Q: The target is a helix-turn-helix protein from Betaproteobacteria, possibly a single domain of it.

Target sequence: MLKKNIAVTVIPEAKQALEALGERLRASRIGQNLTIAQMAEKMLCAINTYRDLEAGKPTASLGNFANALWLLGQLETLKEVAPVSATLAAGRRAKRVRSGNITLSSTDLDF

Starting antibody Fv, with heavy (HC) and light (LC) chains each numbered sequentially: VH: EVQLQESGPSLVKPSQTLSLTCSVTGDSITRSLWSWIRKFPGNKLEYMGYIDDEGNTFYHPSLKSRISITRDTSKNQYYLQLNSVTTEDTATYYCARLAGGYWGQGTSVTVSS VL: DIVLTQSPATLSVTPGDSVSLSCRASQSVNQLLHWYQQKSHESPRLLIKYASILQSGIPSRFSGSGSGTDFTLSINSVETEDFGMYFCQQNFNLPYTFGGGTKLEIK

Structure prediction before any mutation:
């Protein structure tokens, strides 16, 4: 009997995309001469938690992935995921409170 | 829960080797990065080095000629050896898993004739 | 090595006072600056991670701020259990380093 449910149903194309994303994260880390252990230490997480990010595991935390991007100076690339149409955004006038960058929640940083 | 416990001698003579053991429960030493840190009289903390999940090490440059960090995965223990000690090595020695903020209770080591 | 300079070295206060402790880094550590408390004969206890994120189980009277080189730990309404040593620690670059500490003591 499983102690926790780690099975996540992903279509094959999504699985392939996640694996490719993990490989790009790995390439970015290697390009900055950082080891997996060093990344995990900077993220204050277990080493296998970080390895799961680079493997593209469907169960890997989105918060941890965002932290990894931030440490590697690539958090801004997350803004290009799921883009909003400029035409639709302009047609939906809304008052904005300036809120700055993506903010990680304290829950996502608990180990 | 992760627990770390230092053990070893409380008194070492100058020029000898200081050897300490960290016993870990609640986590496998093959899953995390494991550190040695010491606190001198006067409350100065010094990061000494680590051993990672693959057995690779980092050593503080000022200690690199004298320090060795090793492990025994079957015992879930990792070790500190510090060669050629002097009275300046008198300190409380901690083992730690900094990810999550887990520290041993510390072991006081005096280097004296 | 990145030097972390803490001030003041000693801070004498009465329970109920609010205090701020300073940590200054010799070069930017971005937000990879963490705060520890150490009471006599105890191990260090993690209070604040990433300059401002409260560790689970730590009272909300503790808070942290700063980025880059200047960091502050604040204690709102000090309690008797808060007296002891406080250290900042950076894990931005190896070797990781600690500040010299601030002793918080009863006036």
């Amino acid at each position: 009997m499983l102690k926790k449910n780690i099975a996540v149903t992903v279509i094959p194309e999504a699985k392939q995309a996640l694996e490719a994303l993990g490989e790009r994260l790995r390439a970015s880390r290697i390009g900055q001469n950082l080891t997996i252990a060093q990344m995990a230490e900077k993220m204050l997480c277990a080493i296998n938690t970080y390895r799961d990010l680079e493997a593209g595991k469907p169960t890997a935390s989105l918060g941890n992935f965002a932290n990894a991007l931030w440490l590697l100076g690539q958090l801004e690339t997350l803004k290009e995921v799921a883009p909003v149409s400029a035409t639709l955004a302009a047609g939906r006038r809304a008052k904005r409170v300036r809120s700055g960058n993506i903010t990680l929640s304290s829950t996502d940083l608990d180990f | 829960e992760v627990q770390l416990q230092e053990s070893g001698p409380s008194l070492v003579k100058p020029s000898q080797t200081l050897s300490l053991t960290c016993s870990v429960t609640g986590d496998s030493i093959t899953r995390s990065l494991w550190s040695w840190i010491r606190k001198f009289p006067g409350n100065k903390l010094e990061y000494m080095g680590y051993i990672d999940d693959e057995g690779n090490t980092f050593y503080h440059p000022s200690l690199k000629s004298r320090i060795s960090i090793t492990r025994d995965t079957s015992k879930n223990q990792y070790y500190l050896q510090l060669n050629s000690v002097t009275t300046e090595d008198t300190a409380t020695y901690y083992c730690a898993r900094l990810a999550g903020g887990y520290w041993g209770q510390g072991t006081s080591v005096t280097v004296s004739s | 090595d990145i030097v972390l300079t803490q001030s003041p070295a000693t801070l004498s206060v009465t329970p109920g006072d609010s205090v701020s402790l300073s940590c200054r880094a010799s070069q930017s550590v971005n937000q990879l600056l963490h705060w520890y408390q150490q009471k006599s004969h105890e191990s260090p206890r993690l209070l604040i991670k990433y300059a401002s994120i409260l560790q689970s189980g730590i009272p909300s009277r503790f808070s942290g701020s700063g980025s880059g080189t200047d960091f502050t730990l604040s204690i709102n309404s000090v309690e008797t259990e808060d007296f002891g040593m406080y250290f900042c620690q950076q894990n931005f670059n190896l070797p990781y380093t600690f500040g010299g500490g601030t002793k918080l003591e009863i006036k």

A: All structures here are models, and every statement about binding is a prediction drawn from them, not a measurement.

Q: The first step is HC p.Leu33Trp/HC p.Glu54Thr/LC p.Tyr96Asp. HC Leu33 rests on target Ala37 and Glu41, HC Glu54 forms a salt bridge with target Arg51, and LC Tyr96 lies against Glu41. What happens?

A: Predicted affinity rises, making this the best design so far. HC Trp33 covers target Ala40, Glu41 and Ile47 and hydrogen-bonds to the Cys45 backbone. HC Thr54 only grazes Arg51, while LC Asp96 puts a like charge near Glu41. No substitution can be credited alone.

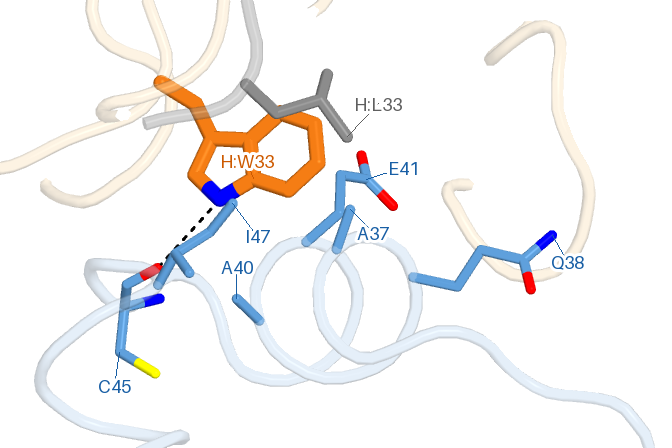
HC p.Leu33Trp near target Ala37, Glu41 and Ile47, with the old side chain gray, the new one orange and target residues blue. In every panel, a dashed line is a polar contact in that particular model; only those that persist from model to model count as bonds in the text.

Q: What about HC p.Trp33Leu alone, removing the ring that spans target Ala40, Glu41 and Ile47?

A: Predicted affinity holds level, so tryptophan stays. HC Leu33 touches only Glu41, but the pose shifts and hydrogen bonds form elsewhere, perhaps compensating. The earlier gain apparently does not depend on tryptophan.

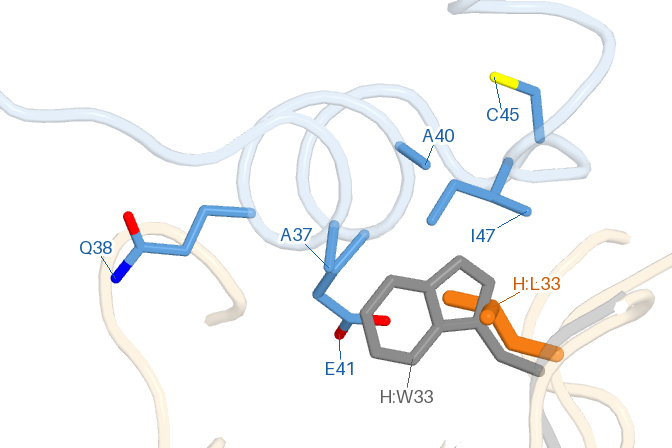
HC p.Trp33Leu beside target Ala40, Glu41 and Ile47.

Q: In CDR-H3, HC Ala99 touches target Leu44. How does HC p.Ala99Phe fare?

A: Predicted affinity rises, and the substitution is kept. The ring extends over target Leu44, Cys45 and Ala46, probably burying more of this nonpolar loop, although HC Trp33 loses its hydrogen bond to Cys45.

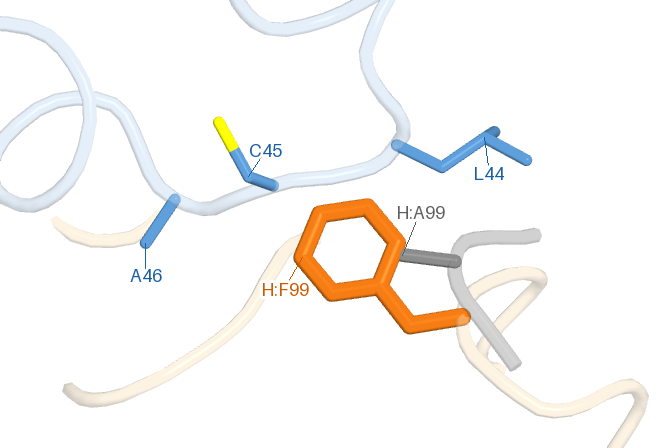
HC p.Ala99Phe beside target Leu44, Cys45 and Ala46.

Q: Next is HC p.Ser32Tyr/HC p.Thr54Glu. HC Ser32 has no stable contact, and HC Thr54 now leans on target Ile47.

A: Predicted affinity falls sharply, and both are discarded. HC Glu54 pairs with target Arg51, but HC Tyr32 finds no steady partner. HC Phe99 leaves Ala46, and LC Asn91 loses a hydrogen bond to the Lys42 backbone.

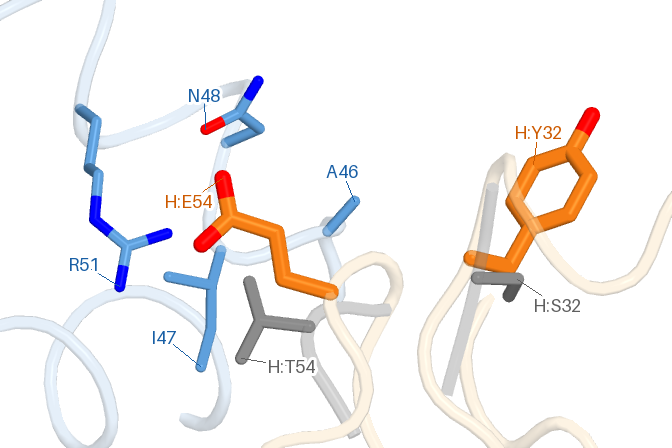
HC p.Ser32Tyr/HC p.Thr54Glu near target Ala46, Ile47 and Arg51.

Q: And HC p.Phe99Met, replacing the ring on target Leu44, Cys45 and Ala46?

A: Predicted affinity falls, so phenylalanine remains. Methionine reaches the same residues, but HC Trp33 loses target Ala37 and LC Tyr50 loses Trp70. The flexible side chain may support the surrounding interface less well.

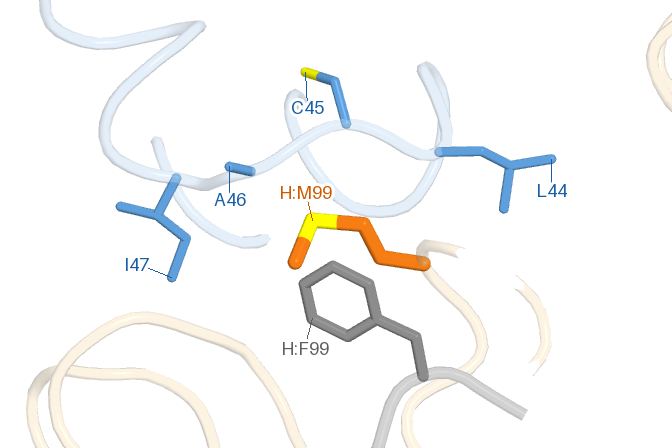
HC p.Phe99Met beside target Leu44, Cys45 and Ala46.

Q: What does HC p.Thr54Glu do by itself, where threonine touches target Ile47?

A: It is rejected after a steep fall in predicted affinity. Glutamate keeps the Ile47 contact and adds a salt bridge to Arg51, while HC Phe99 again leaves Ala46. These contacts hardly explain so large a loss.

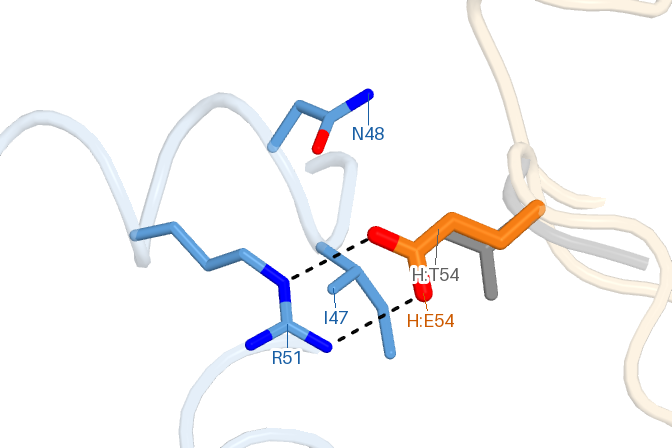
HC p.Thr54Glu beside target Ile47, Asn48 and Arg51.

Q: Consider HC p.Ser32Tyr/HC p.Trp33Leu/LC p.Phe92Glu. HC Ser32 has no steady partner, HC Trp33 covers target Ala37, Ala40, Glu41 and Ile47, and the LC Phe92 backbone hydrogen-bonds to Lys42.

A: Predicted affinity falls a long way, and the set is dropped. The modelled complex is too uncertain to read contacts from, so the cause is unclear.

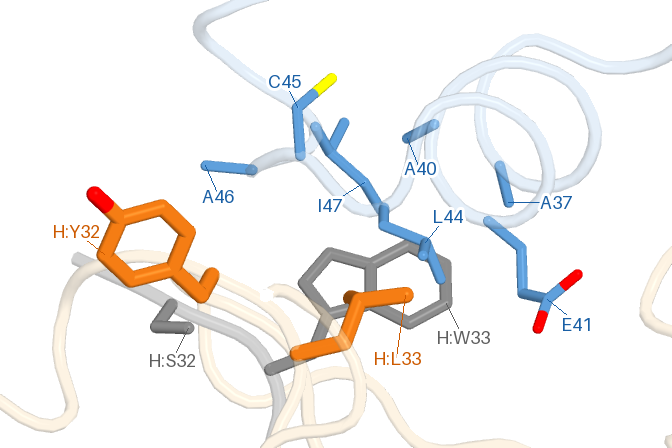
HC p.Ser32Tyr/HC p.Trp33Leu near target Ala37, Glu41, Cys45 and Ile47.

Q: How about HC p.Ser32Tyr/HC p.Phe99Ala/LC p.Asn30Arg? Of the old residues, only HC Phe99 has steady contacts, on target Leu44, Cys45 and Ala46.

A: Predicted affinity rises, and all three carry forward. HC Tyr32 settles on Cys45 and Ala46, while HC Ala99 retains Leu44 and Cys45. LC Arg30 lies against target Trp70 and hydrogen-bonds to the Trp70 and Leu71 backbone. Shrinking HC residue 99 may make room for the tyrosine, though the contributions are not separated.

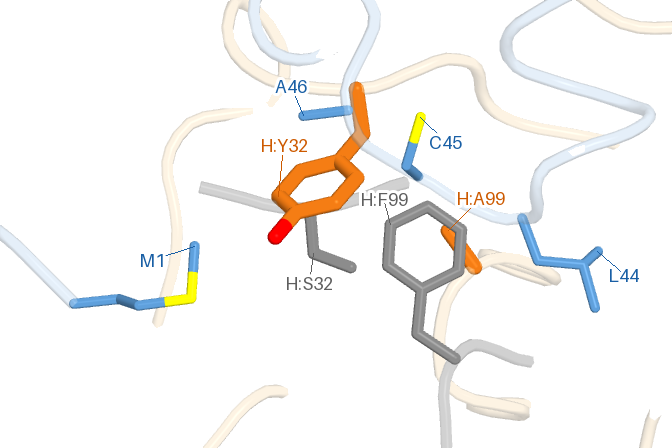
HC p.Ser32Tyr/HC p.Phe99Ala beside target Leu44, Cys45 and Ala46.

Q: In CDR-L1, LC Gln31 rests on target Trp70. What follows from LC p.Gln31Trp?

A: Predicted affinity falls heavily, so glutamine stays. No reliable binding arrangement emerges. Tryptophan may be too bulky here, but there are no contacts to confirm that.

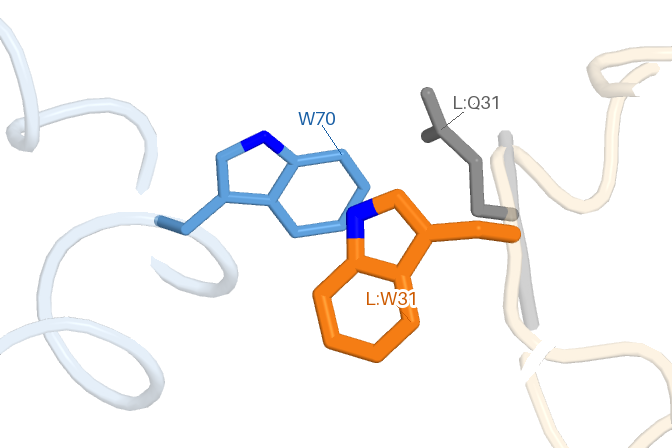
LC p.Gln31Trp beside target Trp70.

Q: Then comes HC p.Trp33Leu/LC p.Phe92Glu. HC Trp33 touches target Ala40, Glu41, Leu44 and Ile47 and bonds to the Cys45 backbone. LC Phe92 bonds to Lys42 through its own backbone.

A: This becomes the best design so far, as predicted affinity rises. HC Leu33 sits on Ala37 and Glu41. LC Glu92 keeps the backbone bond and adds a salt bridge to Lys42, a plausible source of gain, though not an isolated one. Both belonged to a set that fared badly earlier, so their surroundings seem to matter.

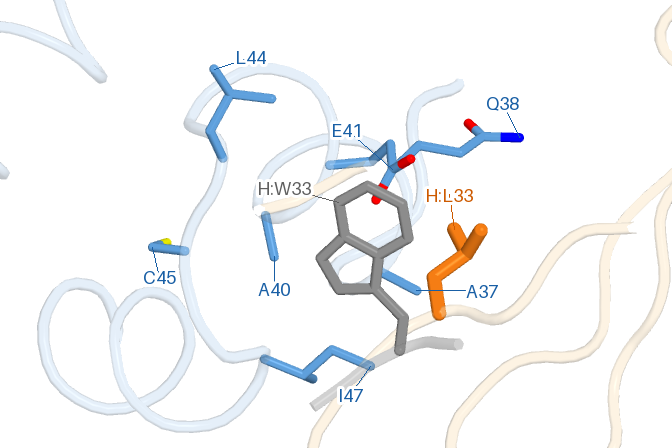
HC p.Trp33Leu beside target Ala37, Glu41 and Ile47.

Q: What of HC p.Tyr50Glu/LC p.Leu32Phe/LC p.Asn93Leu? HC Tyr50 hydrogen-bonds to target Gln38, LC Leu32 nestles against Lys42, Trp70 and Leu71, and LC Asn93 brushes Lys42.

A: There is a large fall in predicted affinity, and none is kept. HC Glu50 sits near target Glu41, where repulsion is likely. LC Phe32 keeps leucine's partners but may crowd LC Arg30, which stops packing on Trp70 and Leu71. LC Leu93 has no stable contact.

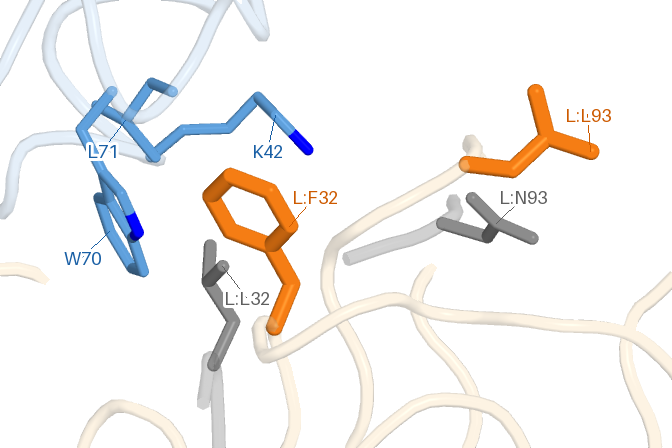
LC p.Leu32Phe/LC p.Asn93Leu near target Lys42, Trp70 and Leu71.

Q: In CDR-H2, HC Asp52 lies against target Ala37. What does HC p.Asp52Gly bring?

A: Predicted affinity falls, and aspartate is retained. Glycine only skims target Ile47. Neighbours pick up contacts with Ala37 and Ile47, but losing the side chain may loosen the loop.

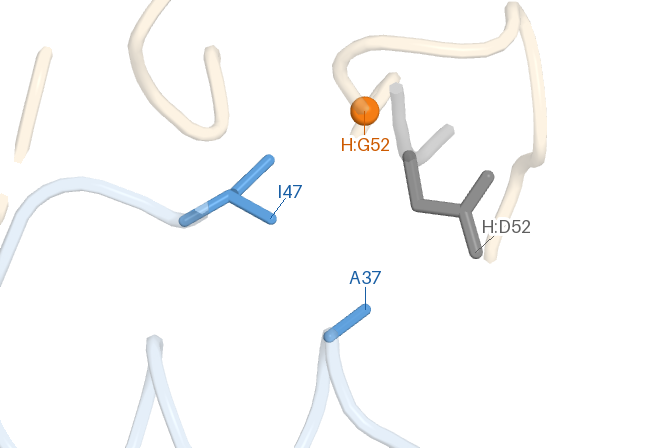
HC p.Asp52Gly near target Ala37 and Ile47.

Q: And HC p.Asp53Asn/LC p.Leu32Ile/LC p.His34Asn? HC Asp53 touches target Ile47 and pairs with Arg51, LC Leu32 contacts Lys42, Trp70 and Leu71, and LC His34 grazes Leu44.

A: The step is set aside because predicted affinity falls. Neutral HC Asn53 keeps Ile47 but loses the salt bridge, LC Ile32 misses Lys42, and LC Asn34 has no steady partner. Any of these losses could contribute.

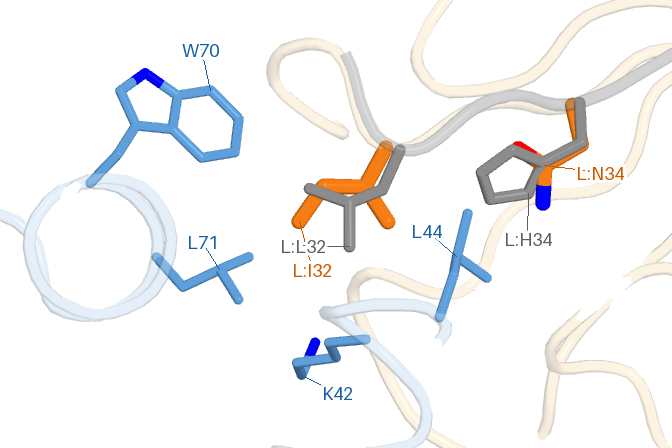
LC p.Leu32Ile/LC p.His34Asn near target Lys42, Leu44, Trp70 and Leu71.

Q: HC Thr54 now has no stable contact. How does HC p.Thr54Glu fare in this setting?

A: Predicted affinity is essentially unchanged, so threonine stays. The salt bridge to target Arg51 forms again without benefit. HC Asp53 already pairs with that arginine, so another acid may add little.

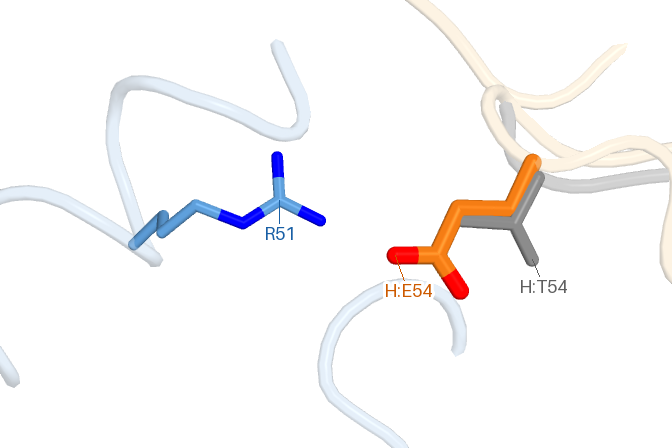
HC p.Thr54Glu beside target Arg51.

Q: What about HC p.Tyr32Arg, replacing the ring on target Cys45 and Ala46?

A: Predicted affinity falls, leaving tyrosine in place. Arginine touches Ala46 and hydrogen-bonds to the Cys45 backbone, but no longer packs against Cys45. This nonpolar patch probably suits a ring better than a charge.

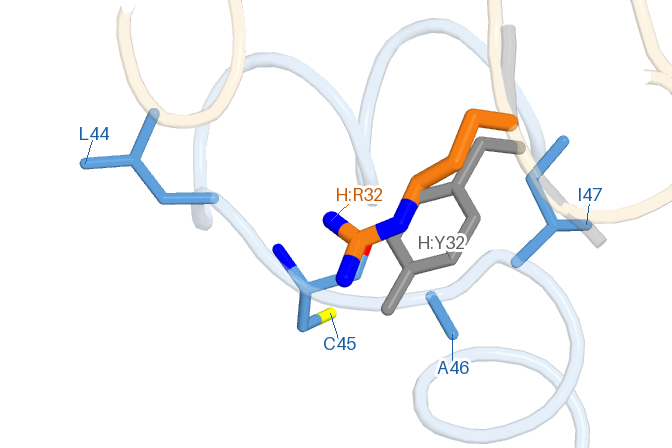
HC p.Tyr32Arg beside target Cys45 and Ala46.

Q: LC Gln31 still rests on target Trp70. What does LC p.Gln31Leu do?

A: Predicted affinity rises, and leucine is adopted. It also lies on Trp70, probably offering a more hydrophobic partner than glutamine without tryptophan's bulk. The gain comes even though LC Glu92 loses its salt bridge to target Lys42.

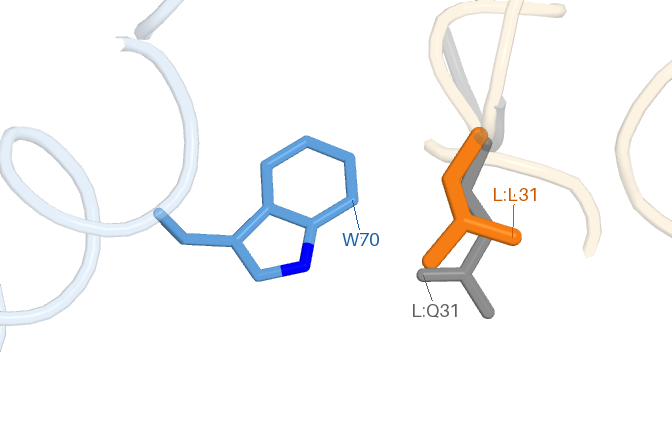
LC p.Gln31Leu beside target Trp70.

Q: Next is HC p.Asp52Tyr/LC p.Arg30Tyr/LC p.Glu92Gln. HC Asp52 touches target Ala37, LC Arg30 packs against Trp70 and Leu71 and bonds to their backbone, and the LC Glu92 backbone bonds to Lys42.

A: Predicted affinity falls, and the best design so far stands. HC Tyr52 reaches Ala37 and Ile47, and LC Gln92 keeps the backbone bond, but LC Tyr30 loses steady contact altogether. That may be the main cost, although HC Tyr50 also loses its bond to target Gln38, and LC Asp96 comes near the like-charged Glu41.

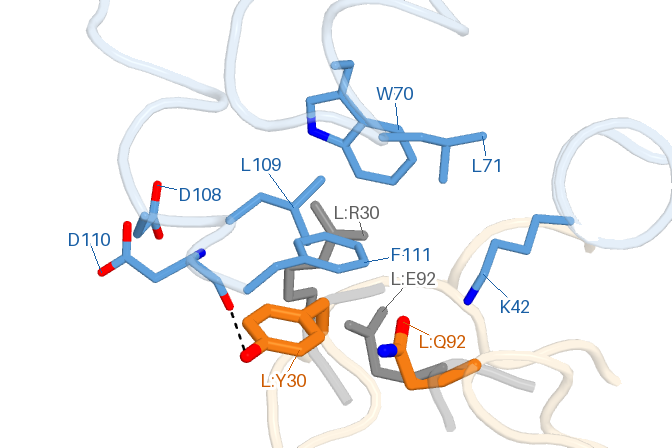
LC p.Arg30Tyr/LC p.Glu92Gln near target Lys42, Trp70 and Leu71.

Q: And HC p.Leu33Ser/HC p.Ala99Lys/LC p.Tyr50Met? HC Leu33 covers target Ala37 and Glu41, and HC Ala99 touches Leu44. LC Tyr50 lies on Met43 and Leu44 and hydrogen-bonds to the Lys42 and Met43 backbone.

A: Predicted affinity falls steeply, and all three are rejected. HC Ser33 keeps only Glu41, HC Lys99 brings a charge to nonpolar Leu44 and Cys45, and LC Met50 retains only Leu44, without the hydrogen bonds. Each change could plausibly hurt.

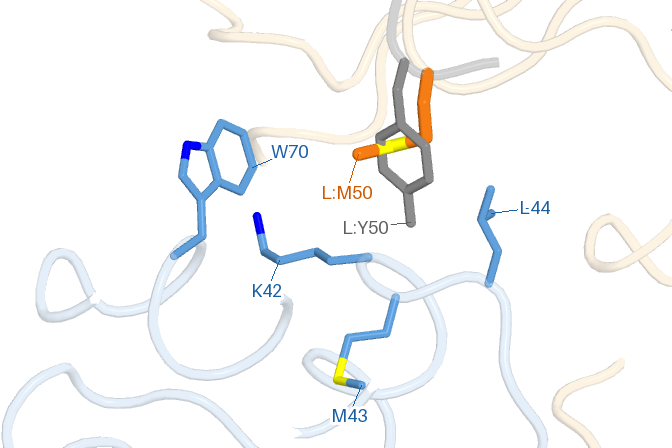
LC p.Tyr50Met beside target Lys42, Met43 and Leu44.

Q: Which design is best overall?

A: It is the one carrying HC p.Ser32Tyr/HC p.Glu54Thr/LC p.Asn30Arg/LC p.Gln31Leu/LC p.Phe92Glu/LC p.Tyr96Asp. Its predicted affinity is far above the start's, and its interface is modelled with confidence.

Its sequence: VH: EVQLQESGPSLVKPSQTLSLTCSVTGDSITRYLWSWIRKFPGNKLEYMGYIDDTGNTFYHPSLKSRISITRDTSKNQYYLQLNSVTTEDTATYYCARLAGGYWGQGTSVTVSS VL: DIVLTQSPATLSVTPGDSVSLSCRASQSVRLLLHWYQQKSHESPRLLIKYASILQSGIPSRFSGSGSGTDFTLSINSVETEDFGMYFCQQNENLPDTFGGGTKLEIK

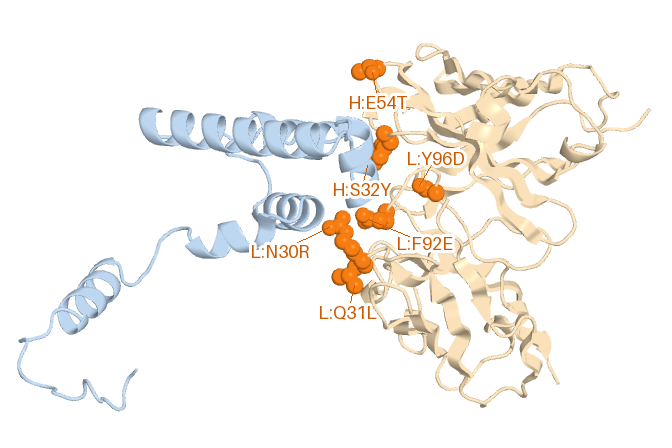
The whole final complex, with the target pale blue, the binder pale orange and side chains that differ from the start as orange spheres.

Q: What does this target want from a binder?

A: The predictions favor nonpolar cover for the target loop from Leu44 to Ala46, best supplied here by HC Tyr32 beside a small HC Ala99. Around target Trp70 and Leu71, they favor leucines at LC 31 and 32, with LC Arg30 bonding to the backbone.

The best design also keeps LC Tyr50, Asn91 and Glu92 hydrogen-bonded to the target stretch from Glu41 to Met43, HC Tyr50 bonded to Gln38, HC Leu33 and Asp52 on Ala37, and HC Asp53 paired with Arg51. Support for most of these comes from combined substitutions or modelled contacts alone.

The predictions discourage tryptophan at LC 31, glycine at HC 52, arginine at HC 32 and, less certainly, an acid at HC 50 or large rings at both HC 32 and 99. Glutamate at HC 54 is neutral at best, despite its salt bridge to target Arg51.